# Fitting a minibinder to the surface of ribonuclease VapC

The surface that our minibinder covered on the bacterial ribonuclease VapC was built from two helical stretches and the loops and strands beside them. It offered a nonpolar patch of proline, leucine and methionine, with glycines nearby and charged side chains at the rim. Nothing here was measured at the bench: all structures and effects on binding were computed.

The target sequence: MAVFIDTSALYAALDADDDNHEMSVRTWRDLGESGEMLSTSNYVLIETIAVVGRRLGLQAVRDFQTQFVPLLEVHWVDESLHELAVAALLTASRRNLSLVDCVSFEIARRQRLGKVFAFDAHFGEQGFLCIP

The starting binder, 68 residues long: MTEREYEENMKDFYVMAQNLKEYESVVVPTSSTVLKKFSFEELKKLFDERGFDLKINEDGNYFIKRKQ

Backbone model:
């Protein structure tokens, strides 16, 4: 089985001052031990690098690239998936919903991933089982 | 692979192998950003030297386990 990894989970694991830090680190370690495949998209990677670099600096980006990315199955978003996600974003018309979220929903659905590691309510609202 | 590329890949491997010590075992995709740069036979040797057993599981992914 596999679990989709959202930006919110990765960020919390990297930011020691985040309220969800300890929970995120523990959940990440438990997932690694479970033998489940840890999946994400290159859009999540881009978003994570951007927010981590801006808020935590380049050493945190290096930590992300060395500690998290090597364990991840990265799905590269093609033009078709991108266009589908843009259409979904514009149709939903929600201010807090991002393109990255829409891509994530589609990947999780296509890969039949019922579980998502995230601290963002959007995934639960879409019917995914959110862990922790 | 150039000597410079090999040295950079090995640095990344050592960092990953150090981080993997936190796990009893872990499943890693063959597309891993670090591990994809090595052949399976190279990885078996490198992981063995670092105290890990490497296998390919039934799904075609790497299964890496600390030696007992």
């Amino acid at each position: 089985m596999a679990v989709f990894i959202d930006t919110s989970a990765l960020y919390a694991a990297l930011d020691a001052d985040d309220d969800n830090h300890e929970m995120s680190v523990r959940t990440w370690r438990d997932l690694g031990e479970s033998g489940e495949m840890l999946s994400t998209s290159n859009y999540v990677l881009i978003e994570t690098i951007a927010v981590v670099g801006r808020r935590l600096g380049l050493q945190a980006v290096r930590d992300f690239q060395t500690q998290f990315v090597p364990l991840l199955e990265v799905h590269w978003v093609d033009e078709s998936l991108h266009e589908l996600a843009v259409a979904a974003l514009l149709t939903a018309s929600r201010r807090n919903l991002s393109l990255v979220d829409c891509v994530s929903f589609e990947i999780a659905r296509r890969q039949r991933l019922g579980k998502v590691f995230a601290f963002d309510a959007h995934f639960g609202e879409q019917g995914f089982l959110c862990i922790p | 692979m150039t000597e410079r590329e090999y040295e950079e890949n090995m640095k990344d491997f050592y960092v990953m192998a150090q981080n993997l010590k936190e796990y009893e075992s872990v499943v890693v995709p063959t597309s891993s950003t670090v591990l994809k740069k090595f052949s399976f036979e190279e990885l078996k040797k490198l992981f063995d030297e670092r105290g890990f057993d490497l296998k390919i599981n039934e799904d075609g992914n790497y299964f890496i386990k600390r030696k007992q």

At the outset, the binder's first helix laid M16 on the target's P70, while binder Y23, just past that helix, reached the target's W28, G32, E33 and L71. Binder V27 rested on target G35, and binder P29 lay across target M37, L72 and E73. Each mutant was made from the best design up to that point, which I'll call the working design, and was compared with it.

## L20->I

We began in the binder's first helix, where L20 only grazed the target's L71. Isoleucine here was predicted to destabilize the complex severely, and the mutant could not be placed reliably on the target. So faint a contact hardly explained this; perhaps branching next to the backbone disturbed the helix. Leucine stayed.

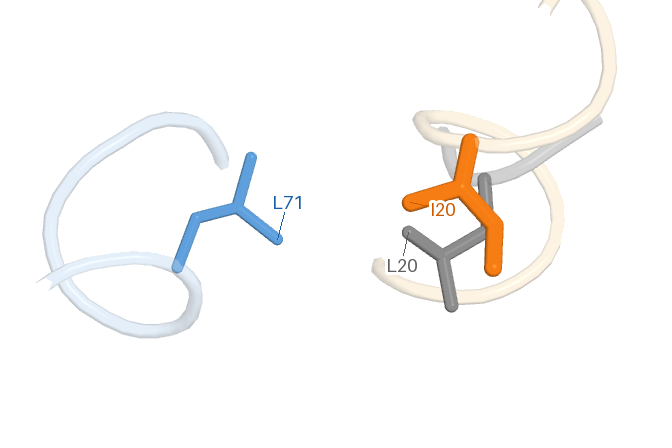
L20->I beside target L71, with the old side chain in gray, the new one in orange and the target in blue. Each close-up shows one of several predicted models, with close polar atoms joined by dashes; some don't hold up in repeat predictions, and the text doesn't count them.

## N19->E/V28->L

Next came a pair. In the binder's helix, N19 formed a hydrogen bond to the backbone of target T66, and in its first strand, V28 brushed target M37, P70 and L71. Computed binding went down sharply, leaving no dependable arrangement to inspect. This mutant could not apportion the blame, and both substitutions were dropped.

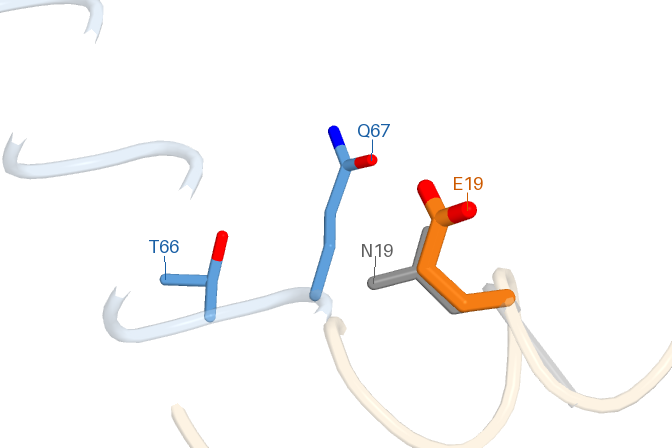
N19->E near target T66 and Q67, with the mutant laid onto the earlier design's pose.

## V27->R

On the binder's first strand, V27 rested against the target's G35. Replacing it with arginine was predicted to impair binding greatly, so valine remained. The binder's position became uncertain, and I can only suggest that such a long, charged side chain was hard to accommodate against that target loop.

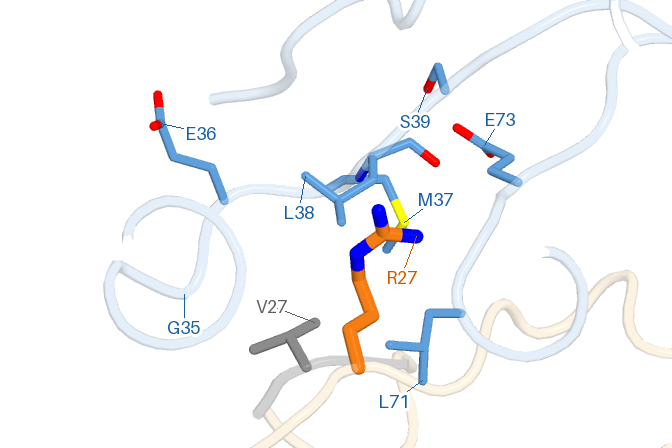
V27->R superposed on the earlier design's pose, among target residues including G35, E36, M37 and E73.

## S25->Y

The binder's S25, at the start of the strand, skimmed the target's G32 and E33. With tyrosine in its place, the modelled interface deteriorated badly. No convincing bound structure emerged, possibly because a large ring did not fit there. We kept serine.

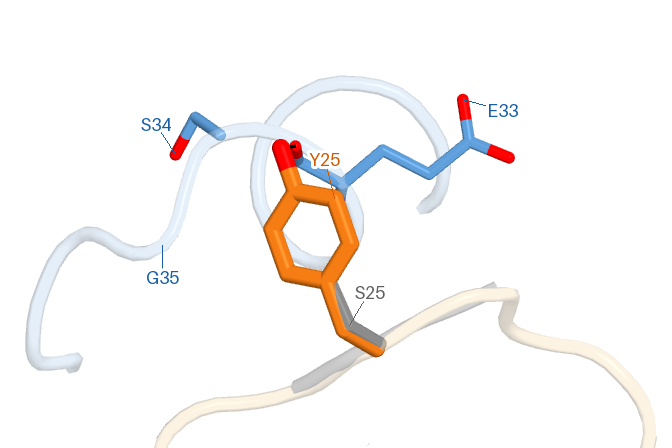
S25->Y alongside target E33, S34 and G35.

## V26->I

The next residue on the binder's strand, V26, just reached the target's G32. Isoleucine was predicted to stabilize the complex, and this mutant became the working design. I26 now packed against both G32 and L71 of the target. Glycine leaves room on a helix surface, and one extra carbon probably helped to fill it while reaching the nonpolar leucine.

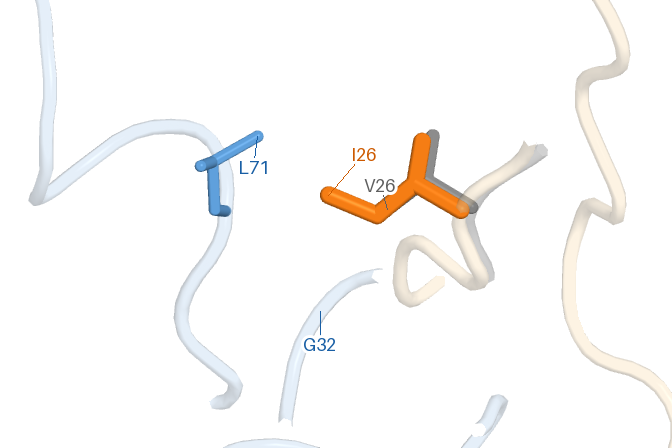
V26->I with target G32 and L71.

## V27->H

With I26 in place, binder V27, still lying on target G35, was changed to histidine. Computed binding held roughly steady, and valine was retained. H27 kept the packing and added a hydrogen bond to the G35 backbone, but the backbone of binder E24 lost its bond to target E33. The gain and the loss may have cancelled.

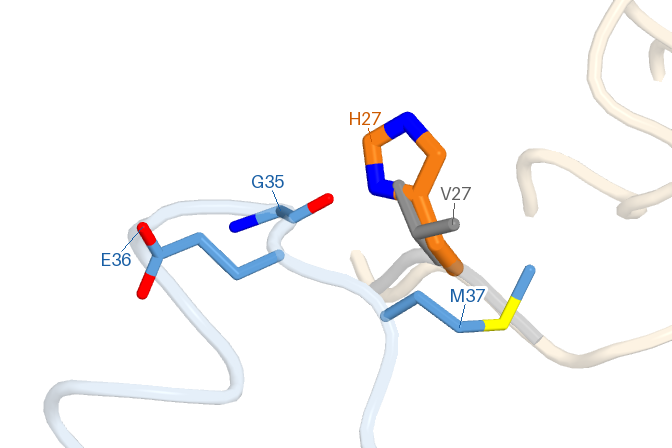
V27->H next to target G35, E36 and M37.

## N19->S/S25->N

Here two polar binder residues changed together: N19, by now only brushing target T66 and Q67, and S25, equally tentative against target G32 and E33. The pair was predicted to impair binding and was set aside. S19 grazed only Q67, N25 gained nothing, and binder V15 came to rest on target T66. These small shifts offered no clear explanation.

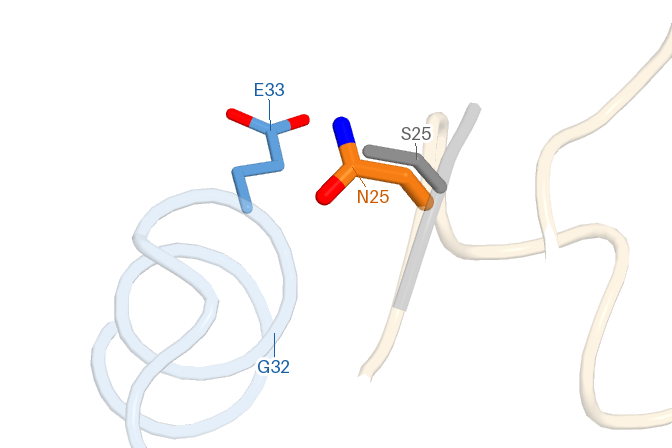
S25->N, one of the two substitutions, near target G32 and E33.

## V28->L

This time leucine alone replaced binder V28, which made light contact with the target's P70 and L71. The modelled interface deteriorated drastically, and no trustworthy placement was found. Valine suits strands, and leucine's longer reach may have crowded the interface. V28 stayed.

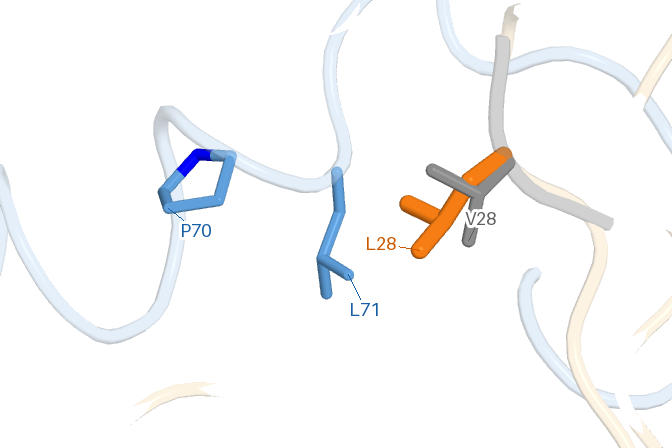
V28->L by target P70 and L71, overlaid on the earlier design's pose.

## M16->F

Back in the binder's helix, M16 lay on the target's P70. When it became phenylalanine, computed binding went down, so methionine was kept. The ring touched target L71 as well as P70, and the contacts therefore did not explain the loss. A flexible methionine may simply have suited these surroundings better.

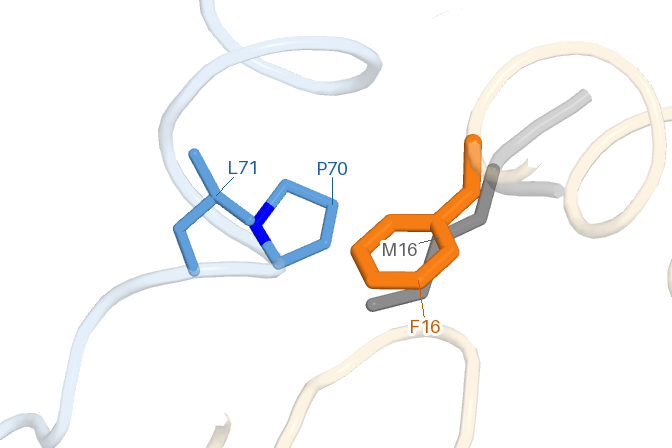
M16->F against target P70 and L71.

## E24->K

In the loop after the helix, binder E24 used its backbone to hydrogen-bond with target E33. Reversing its charge with lysine was predicted to improve binding, and K24 joined the working design. The backbone bond persisted, so the likely reason was electrostatic: a positive side chain had replaced a negative one beside the target's glutamate.

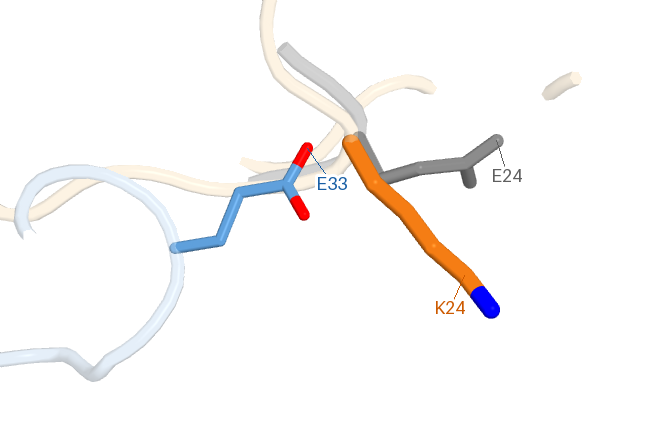
E24->K beside target E33.

## M16->F with K24 present

Phenylalanine was now tried in the design carrying K24, where binder M16 still sat on target P70. The substitution was again predicted to destabilize the complex and was not adopted. F16 reached target P70 and L71 as before; the charge reversal had apparently done little for this part of the helix.

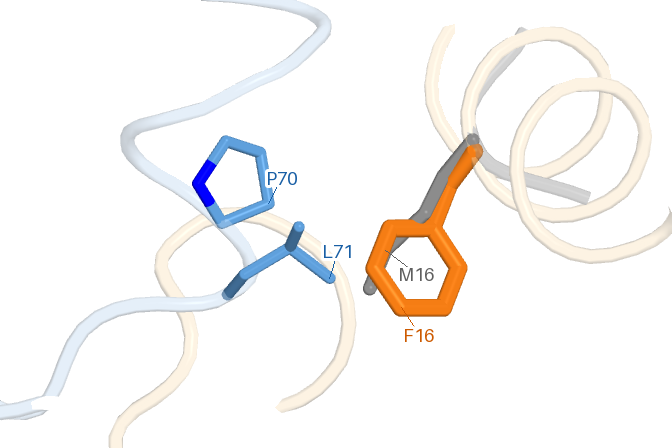
M16->F shown with the target's P70 and L71.

## N19->F/Y23->F

Two phenylalanines went into the binder together, replacing N19, which skimmed target T66 and Q67, and Y23, which lay against target G32 and E33. The modelled interface improved, and both were carried forward. F19 covered the target's Q67, F68 and L71, while F23 met its R29 and L71. More nonpolar packing around L71 was a plausible reason, although this mutant could not separate the two contributions.

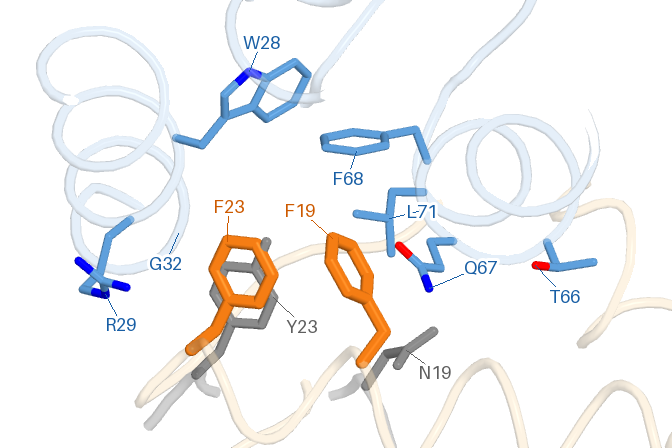
N19->F/Y23->F among target residues including R29, G32, Q67, F68 and L71.

## N61->I

Over in the binder's third strand, N61 leaned on the target's M37. Isoleucine at this position was predicted to impair binding severely, and asparagine stayed. The mutant had no reliable bound arrangement, so its contacts could not tell us why. A nonpolar side chain might seem a natural partner for methionine, but the asparagine may have been needed to maintain the binder's own local shape.

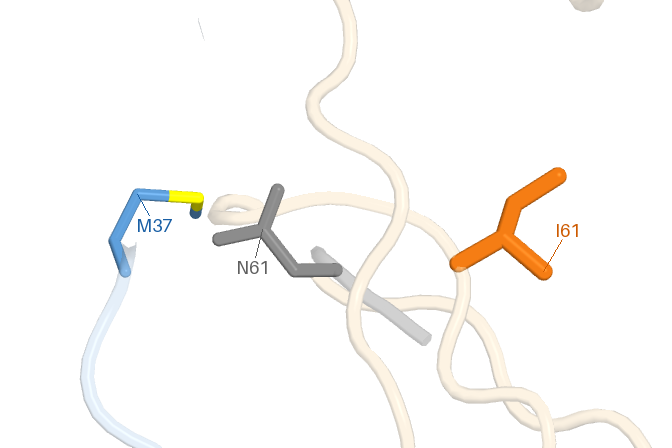
N61->I next to target M37.

## F19->L

The binder's F19, spanning target Q67, F68 and L71, was then exchanged for leucine. Computed binding fell, and we kept the ring. L19 held on to Q67 and L71 but missed F68, suggesting that this position benefited from an aromatic side chain's reach as well as its nonpolar character.

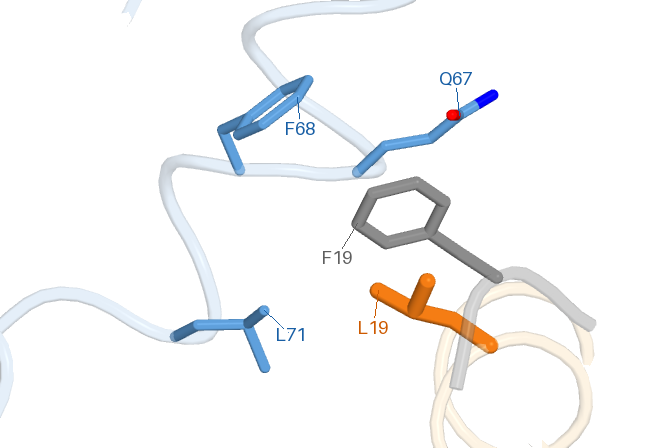
F19->L facing target Q67, F68 and L71.

## M16->F with F19 and F23 present

Binder M16, still against target P70, was changed to phenylalanine with the two new rings nearby. This time the substitution was predicted to stabilize the complex, and it entered the working design. F16 touched target P70 and L71 just as before, but binder P29 now also packed against L71. The neighboring phenylalanines had probably altered the fit enough to accommodate another ring. The value of a substitution depended on its company.

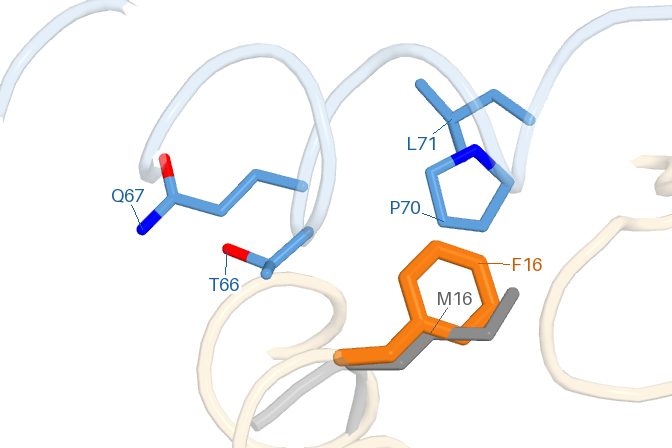
M16->F with target T66, Q67, P70 and L71.

## F23->I

By now the binder's F23 rested on target R29 and G32. Putting isoleucine there sent computed binding steeply down. I23 made no lasting contact with the target, binder F19 lost target F68, and binder E22 lost a salt bridge to target R29. The ring, which we kept, seemed to support its neighbors' contacts along with its own.

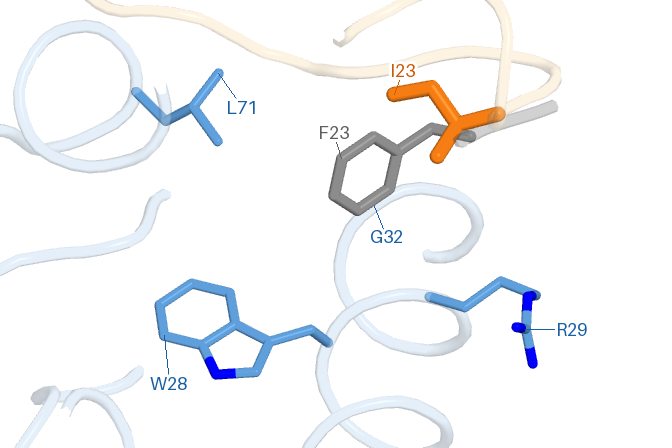
F23->I near target W28, R29, G32 and L71.

## F16->L/T33->V

This mutant changed binder F16, packed against target P70 and L71, and binder T33, a loop residue grazing target V69 and P70. The modelled interface deteriorated, and neither substitution was kept. L16 touched only P70, although binder V33 gained packing on P70 and binder F23 on L71. Losing the ring may have outweighed those gains, but neither change was tested alone.

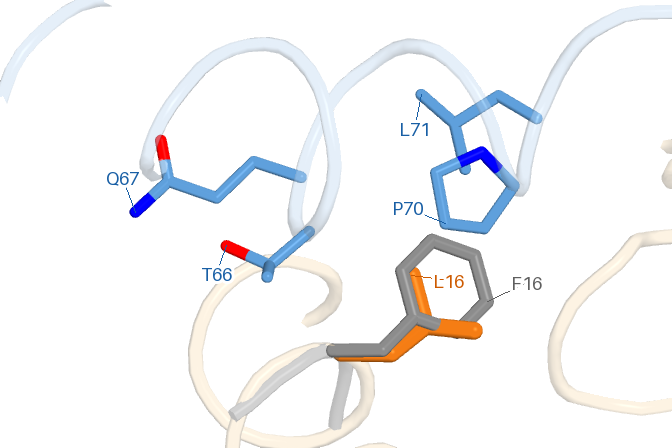
F16->L, one of the two substitutions, beside target T66, Q67, P70 and L71.

## F23->Y

Restoring tyrosine added just a hydroxyl to binder F23, which lay on the target's R29 and G32. That was predicted to impair binding, so phenylalanine remained. Y23 touched the same residues, leaving the cause unclear; the hydroxyl may have been partly shielded from water without finding a partner.

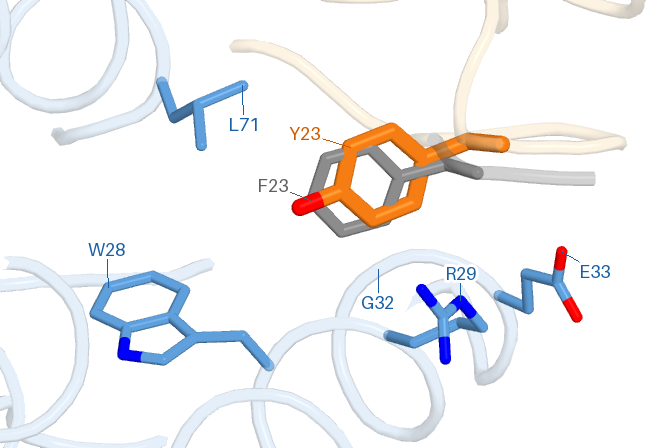
F23->Y among target W28, R29, G32, E33 and L71.

## V15->H/V34->Y

Two binder valines were replaced together: V15 in the helix, which lightly touched target T66, and V34 in a loop, which sat on target P70. Computed binding dropped a long way, and both valines were retained. H15 found no consistent partner on the target, and although Y34 reached both T66 and P70, binder V28 and P29 lost their packing on target L71. The bulkier side chains may have shifted the binder away from that leucine, but their separate effects were unknown.

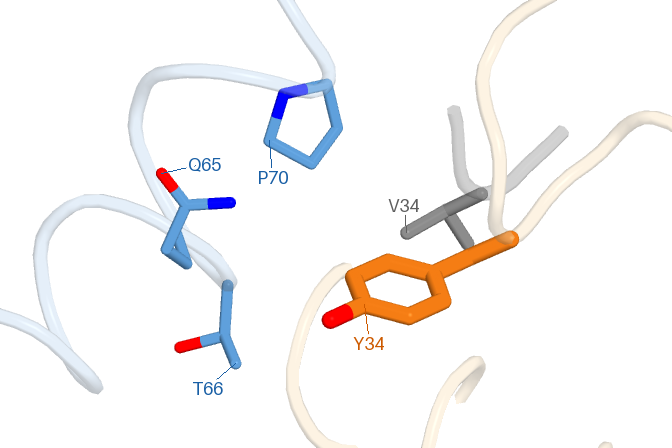
V34->Y, one of the two substitutions, near target Q65, T66 and P70.

## M16->F/N19->F/Y23->F/E24->K/V26->I together

The best design carried these five substitutions and was predicted to bind far better than the starting binder, with a confidently modelled interface.

Its sequence: MTEREYEENMKDFYVFAQFLKEFKSIVVPTSSTVLKKFSFEELKKLFDERGFDLKINEDGNYFIKRKQ

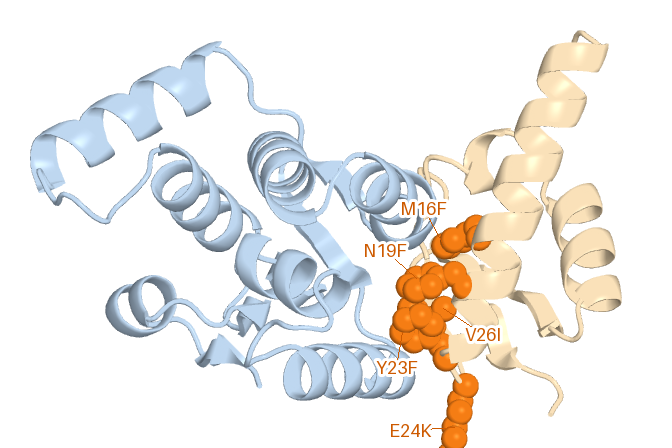
The whole final complex, with the target in pale blue, the binder in pale orange and the side chains that differ from the start as orange spheres.

So what did this target want from a binder? The predictions favored close nonpolar packing around the target's P70 and L71, supplied by binder F16, F19, I26, V28, P29 and V34. They preferred phenylalanine to leucine at binder position 19, and to both isoleucine and tyrosine at 23, while the ring at 16 helped only once those two were present. At the rim they favored complementary charge: in the final model, binder K24 formed a salt bridge with target E33, as did the unchanged binder E22 with target R29.

The predictions also favored restraint along the binder's first strand, with a small serine at 25, valine or histidine rather than arginine at 27, and valine rather than leucine at 28. They argued against isoleucine at binder positions 20 and 61, and against enlarging 15 and 34 together. Several residues that hardly met the target proved costly to replace in the models, so a light contact was no sign that a position was free to change.